The surface this nanobody covered on its target, a DUF3240 domain-containing protein, ran from a loop rich in exposed side chains, across several strands, to a helix near the C-terminus. It mixed hydrophobic patches with charged groups, many of them acidic. All the structures and outcomes described here came from computer models, and none was checked at the bench.

Target sequence: MIIITKIKFNVTLGLENSNWDLFCIEKELELDFIPDIEDIIEDNGLHFKIESRKFNILERYVTIYLKDYTLINDTVKKDVLKRMEDSGWYYRDPAAYKLLEL

Starting nanobody: EVQLVESGGGLVQAGGSLRLSCAASGFTDSIYNAYWYRQAPGKEREWVAAISASGSTVYADSVKGRFTISRDNSKNTVYLQMNSLKPEDTAVYYCNVAKRIRYGEWAYYWGQGTQVTVSS

The two are predicted to dock like this:
Amino acid sequence: MIIITKIKFNVTLGLENSNWDLFCIEKELELDFIPDIEDIIEDNGLHFKIESRKFNILERYVTIYLKDYTLINDTVKKDVLKRMEDSGWYYRDPAAYKLLEL
Amino acid sequence: EVQLVESGGGLVQAGGSLRLSCAASGFTDSIYNAYWYRQAPGKEREWVAAISASGSTVYADSVKGRFTISRDNSKNTVYLQMNSLKPEDTAVYYCNVAKRIRYGEWAYYWGQGTQVTVSS
């Protein structure tokens, strides 16, 4: 029997040039396994490590919180954001990307 | 419990000014990114302005030069100064704030809204 699990990945992006500005970006998909704490998720050439997991028993999905990802300069920021957008990541707040373009 | 209360709305003639406030209570930490949105009857909610935790600001084209978003972290309050108001600015204005709950987890809060009506 194959069990398909709804998974929501959540990662906080940090801007190096704005020390405290952090932005939440999310991706939803279905997997036939549930990644564990400290596992590494590779997506479109990016690597994220799992910090914690939250199981929503009533609505039957798992939120996986990834360790913070630091955008160390504008070049890295543009590359990372493009890779994430191309791979189906989205901002929880639709206006957040406008702050990232500063 | 976290609560957001918008205030400062009202009826004003075109060309007038209003200052909206969004007071956040129940937070142990400062609010993070904050946003103002507005919704006119029968229309979709639209973004108006944003301010980052460090104070960087960005505005929708329709309000640039007329509206100013600001924050007072000591009061956990976000403001929207609205000048040169036009009838098309008539809407319910909502604040939206982000809070980090714990490492890796975020929560977003909405106020109940405050009505702004601009008469010709």

Residues are numbered sequentially along each chain, without an antibody numbering scheme. At the outset, the binder's CDR1 lay against target L22 and the region from D93 to L99. CDR2 hydrogen-bonded to target D21 and, with framework W47, covered the helix, while CDR3 reached over the strands to target K54 and D68. Each candidate carried one or more binder mutations and was compared with the parent sequence, the best design up to that point.

The first candidate was A53D, at a CDR2 alanine whose backbone hydrogen-bonded to target D21. It ranked far worse, and the model could no longer place the binder reliably. Setting a carboxylate beside D21 probably caused repulsion.

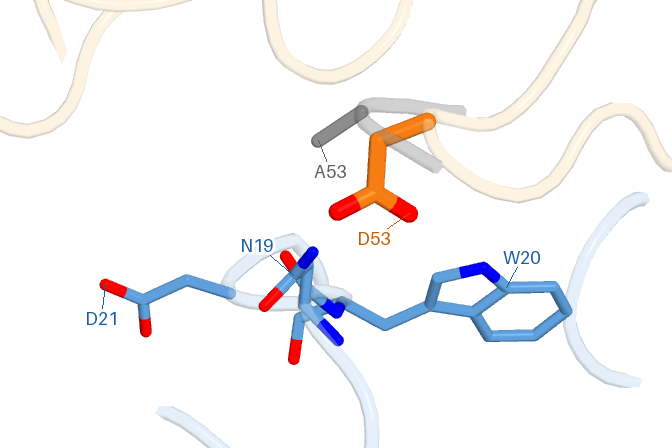
A53D beside target N19, W20 and D21, with the old side chain in gray, the new one in orange and target residues in blue. Throughout, dashed lines are the polar contacts of just the one model drawn; the discussion ignores those that don't recur across predictions.

R100I, Y103H and G104S came together in CDR3. The arginine had formed a salt bridge with target D68, the tyrosine had rested on E51, K67 and D68, and the glycine had grazed N10, Y65 and L66. The ranking hardly moved, so the parent stayed. The salt bridge vanished and H103 kept only target E51, but S104 settled against N10, V11 and Y65, hydrogen-bonding to D68 and the backbone of T12 and L66. Gains and losses may have cancelled.

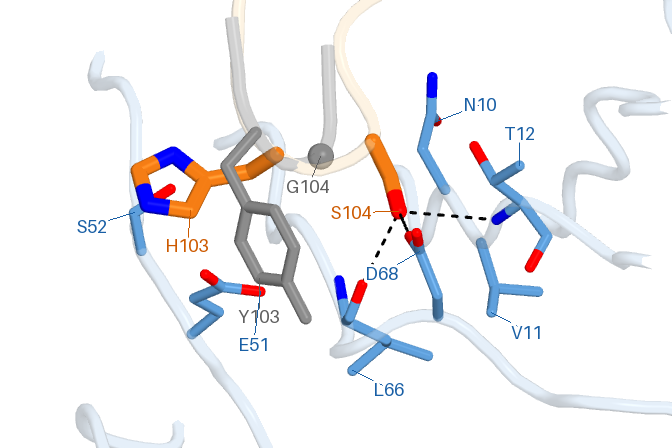
G104S and Y103H with target N10, V11, T12, E51, L66 and D68.

The next candidate combined Y103G and G104S, at those same CDR3 sites, with Y35H, whose tyrosine lay on target D93, A95 and L99. This set was expected to enhance affinity, and it became the parent sequence. H35 hydrogen-bonded to target D93, G103 made only glancing contact, and S104 again nestled into the strands, bonding to the backbone of T12 and L66. The serine's polar anchoring was a plausible source of the gain, although no mutation was tested alone.

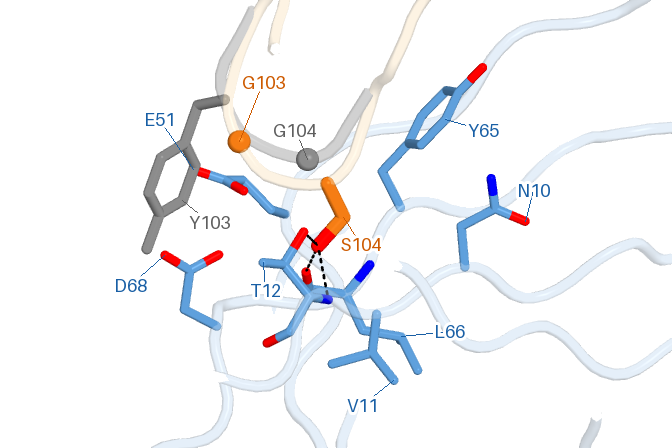
G104S and Y103G among target N10, V11, T12, E51, Y65, L66 and D68.

Y32L, N33D and S104G then altered a tyrosine touching target L22, an asparagine that met F23 and hydrogen-bonded to D93 and the L22 backbone, and the newly installed serine. Predicted affinity fell sharply, with no dependable binding mode left. Aspartate cannot donate hydrogen bonds as asparagine does, and glycine has no hydroxyl, so several anchors may have gone at once.

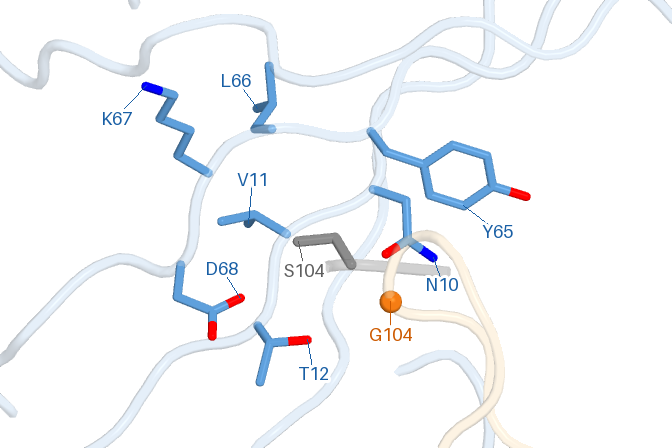
S104G with target N10, V11, T12 and the stretch from Y65 to D68.

V58L lengthened a CDR2 valine that sat against target K98 and L99. It was expected to hurt. The leucine kept L99 but traded K98 for W20, and binder S54 lost its side-chain hydrogen bond to target D21. The extra bulk seemed to shift CDR2 off its earlier footing.

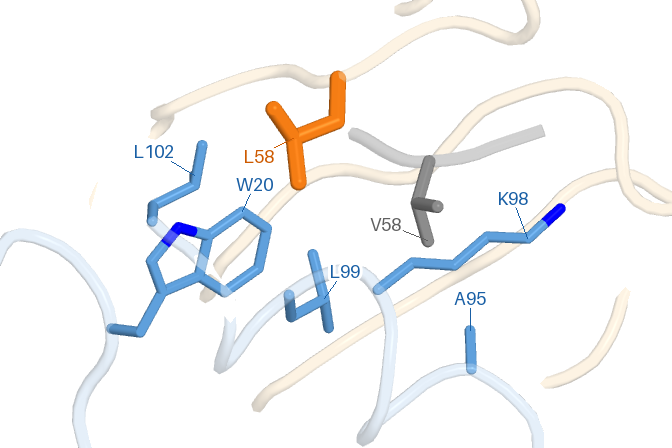
V58L near target W20, A95, K98, L99 and L102.

S56Q changed a serine that only skimmed target D21 and L99, while E105A changed a glutamate that paired with K54 and leaned on Y65. The pair ranked worse. Q56 found nothing new, and A105 retained Y65 without the salt bridge, whose loss was the likelier cost.

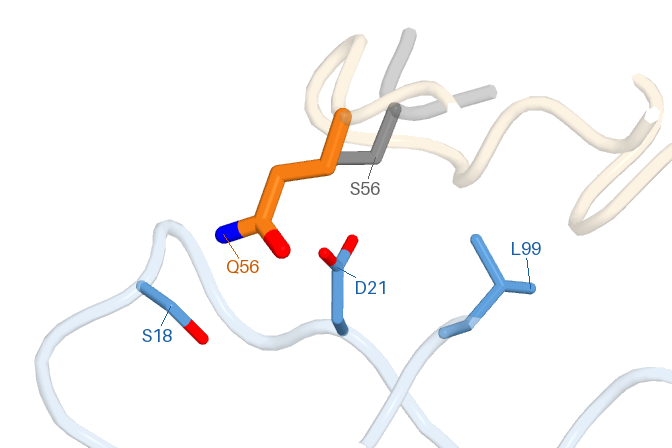
S56Q alongside target S18, D21 and L99.

Y32F took the hydroxyl off the CDR1 tyrosine next to target L22. This was expected to help, and it was carried forward. F32 itself had no lasting contact with the target, but binder G103 gained a backbone hydrogen bond to target T12, and binder W106 exchanged its packing against T12 for F23. Any benefit was probably indirect, through how the loops sat.

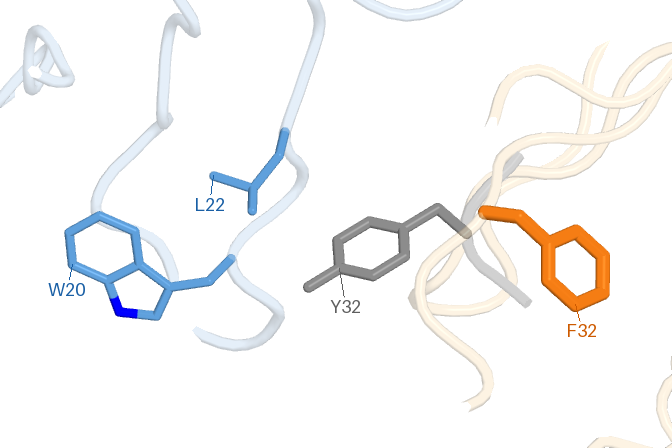
Y32F near target W20 and L22.

R100L replaced the arginine that now lay along target T12 and L22 while pairing with D68. The candidate ranked far below the parent. Leucine merely brushed T12 and L22 and offered D68 no charge. That suggested the salt bridge mattered, and that accompanying mutations may have masked its loss in the earlier R100I candidate.

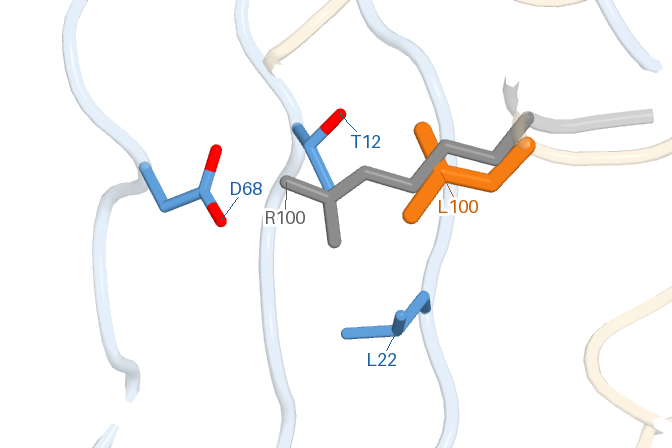
R100L with target T12, L22 and D68.

S54L, E105Q and Y108F each altered a polar partner. The serine had touched target N19 and hydrogen-bonded to D21, the glutamate had paired with K54, and the tyrosine had bonded to E26 while resting on R92. Together they were expected to reduce affinity. L54 spread over target N19, W20 and D21, Q105 kept Y65, and F108 met R92 and D93. The added packing apparently did not repay the lost side-chain hydrogen bonds and salt bridge.

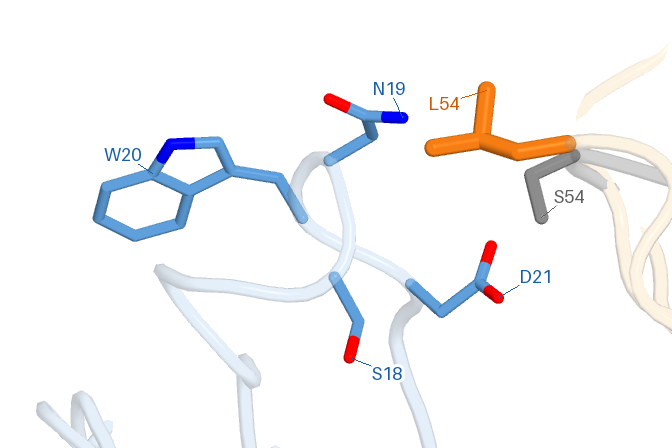
S54L against target S18, N19, W20 and D21.

Another candidate made S54G, S56M and R100K, changing the serine bonded to target D21, the nearby serine that scarcely reached the target, and the arginine paired with D68. Predicted affinity was essentially unchanged, and the parent was retained. G54 kept its backbone bond to target D21, M56 reached L15, D21 and L99, and K100 preserved the salt bridge. The methionine may have made up for the missing hydroxyl at position 54.

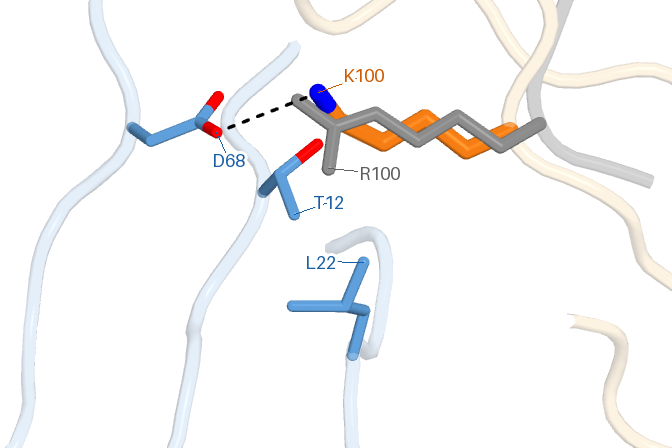
R100K with target T12, L22 and D68.

V58M, G103Q and Y108E involved the valine on target K98 and L99, the glycine bonded through its backbone to T12, and the tyrosine beside E26 and R92. They were expected to hurt badly. M58 held the valine's contacts, but Q103 lost T12, and binder S104 slipped away from target N10 and V11. E108 also put negative charge near target D93. Repulsion and a disturbed CDR3 could both have contributed.

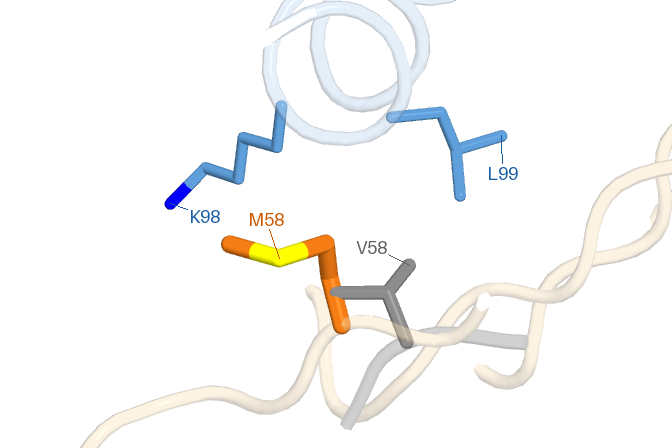
V58M beside target K98 and L99.

N33S shortened the asparagine that hydrogen-bonded to the backbone of target L22 and touched F23. On its own, it ranked far worse. The serine made no consistent contact, presumably because it was too short to reach. Farther away, binder R100 lost target L22 and binder Y108 lost its bond to E26, hinting that the asparagine helped position the wider interface.

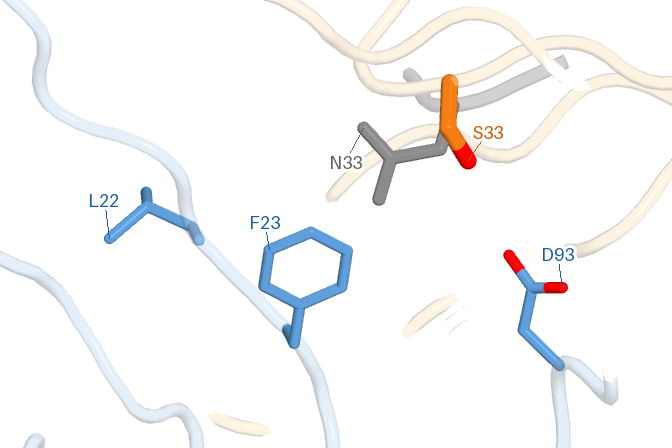
N33S with target L22, F23 and D93.

S54P, S56D and S104D targeted the serine bonded to target D21, the loosely engaged serine near it, and the serine anchored on the T12 and L66 backbone. A large drop in affinity was predicted, and the binder's placement became uncertain. Proline lacks a backbone NH to offer D21, and the aspartates brought negative charge toward an already acidic surface. Any of these might have been responsible.

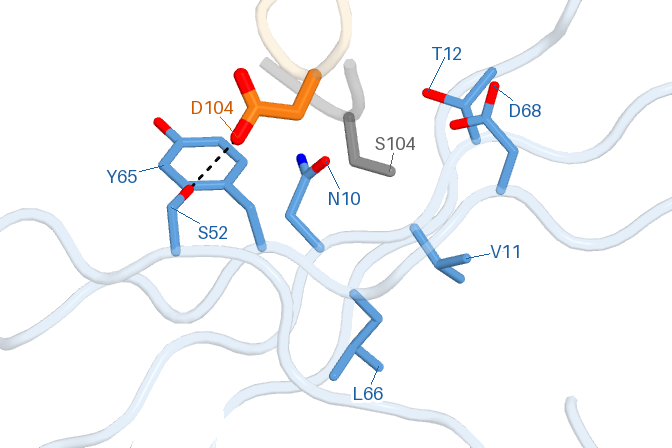
S104D among target N10, V11, T12, Y65, L66 and D68.

H35Y restored the original tyrosine in place of a histidine that hydrogen-bonded to target D93 and touched A95. It ranked better and became the new parent sequence. The larger ring gave up the hydrogen bond but covered target D93, A95, A96 and L99, and binder S52 regained L99. Broad packing seemed to suit this helix, which suggested that the earlier gain alongside Y35H had come from the CDR3 mutations.

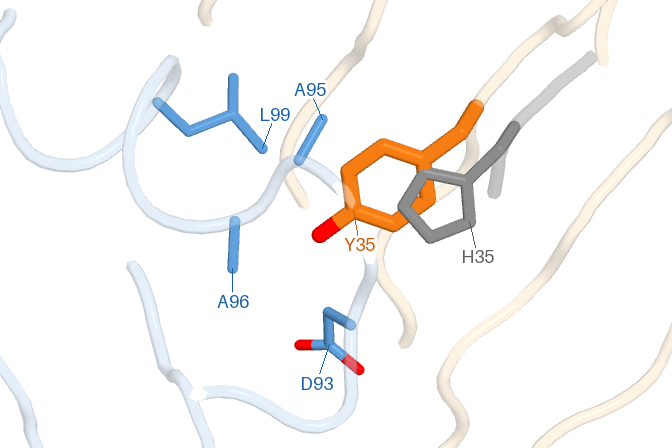
H35Y against target D93, A95, A96 and L99.

S52T, G103Y and E105R followed. The binder's S52 had bonded to target D21 and touched L99, the glycine had bonded to T12, and the glutamate had paired with K54. This combination was expected to reduce affinity greatly. T52 kept its contacts and added target F23, but Y103 traded the T12 bond for contact with E51, and R105 faced the like charge of K54. The CDR3 changes looked the more damaging.

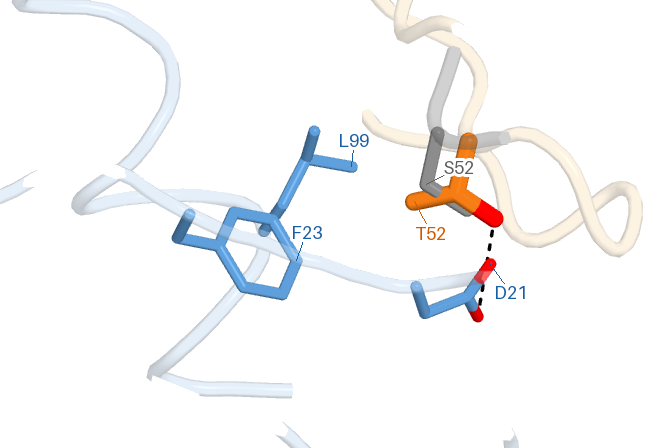
S52T with target D21, F23 and L99.

S54L and G103L put leucines at the serine bonded to target D21 and the glycine bonded to T12. The result ranked well below the parent. L54 touched target W20 and kept only its backbone bond to D21, while L103 met E51 and lost T12. Like glutamine and tyrosine before it, leucine at 103 came with loss of that bond, suggesting the loop needed glycine's small size or flexibility, though every such test included other mutations.

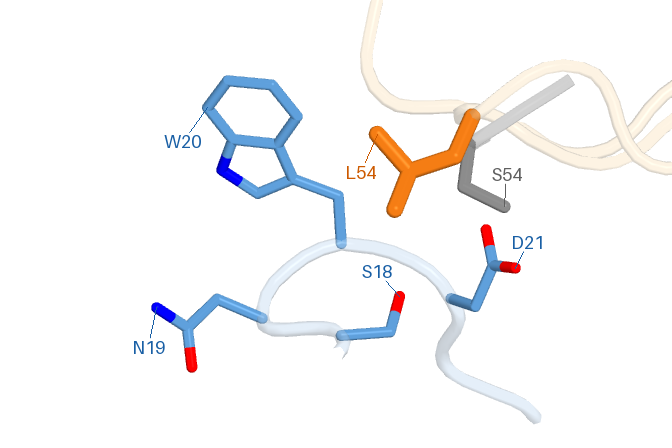
S54L beside target S18, N19, W20 and D21.

A98L enlarged a CDR3 alanine that only just reached target D93, and R100K swapped the arginine touching L22 and paired with D68. They were expected to hurt substantially. K100 kept both contacts and L98 reached target C24, but binder N33 lost target F23 and binder Y35 lost A96 and L99. Since lysine had appeared tolerable before, crowding by the leucine was the likelier explanation.

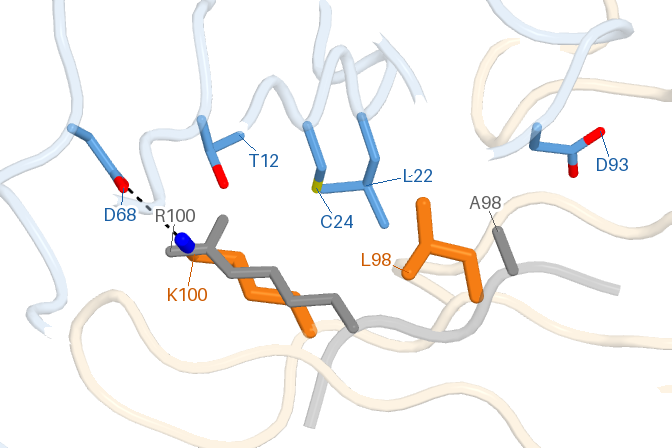
R100K and A98L with target T12, L22, C24, D68 and D93.

I31N changed a CDR1 isoleucine at the fringe of target L22, and Y108W changed the tyrosine resting on R92. The pair was expected to enhance affinity and was kept. N31 only brushed target W20, whereas W108 spanned C24 and R92 and hydrogen-bonded to D93. The indole's wider face and NH donor offered the more obvious explanation, although the mutations were not separated.

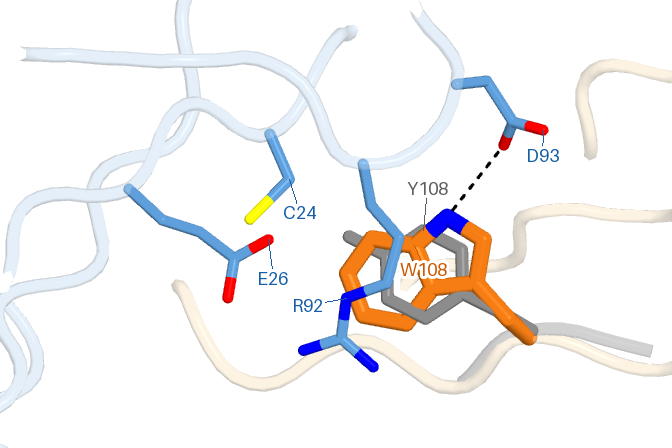
Y108W with target C24, E26, R92 and D93.

That candidate was the best overall. Carrying I31N, Y32F, Y103G, G104S and Y108W, it ranked far better than the starting nanobody, and its interface was modelled with confidence.

Final nanobody: EVQLVESGGGLVQAGGSLRLSCAASGFTDSNFNAYWYRQAPGKEREWVAAISASGSTVYADSVKGRFTISRDNSKNTVYLQMNSLKPEDTAVYYCNVAKRIRGSEWAWYWGQGTQVTVSS

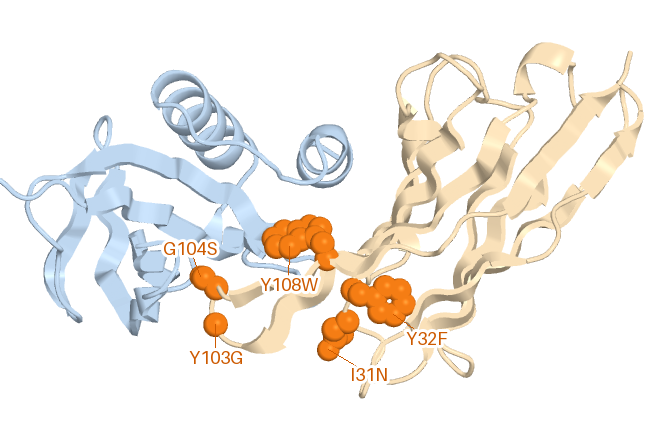
The final complex, with the target in pale blue, the binder in pale orange and side chains that differ from the start as orange spheres.

For this target, the predictions favored well-placed polar anchors surrounded by aromatic packing. The binder's N33 reached the backbone of target L22, and its S52, A53 and S54 held target D21. In CDR3, glycine at 103 and serine at 104 suited the target's strand backbone at T12 and L66, flanked by a positive residue at 100 for target D68 and glutamate at 105 for target K54. Tyrosine at binder position 35 and compact valine at 58 fitted the helix, together with W47. W106, which was never varied, covered target L22 to C24, and tryptophan at 108 bridged target C24, R92 and D93. Phenylalanine was preferred to tyrosine at binder position 32, for reasons its own contacts did not explain.

The predictions argued against acidic side chains near target D21 or D93, positive charge facing target K54, shortening binder N33, and trading salt bridges for hydrophobic contact. Extra bulk at binder positions 58, 98 and 103 also fared poorly, though the evidence at 98 and 103 came only from combined mutations.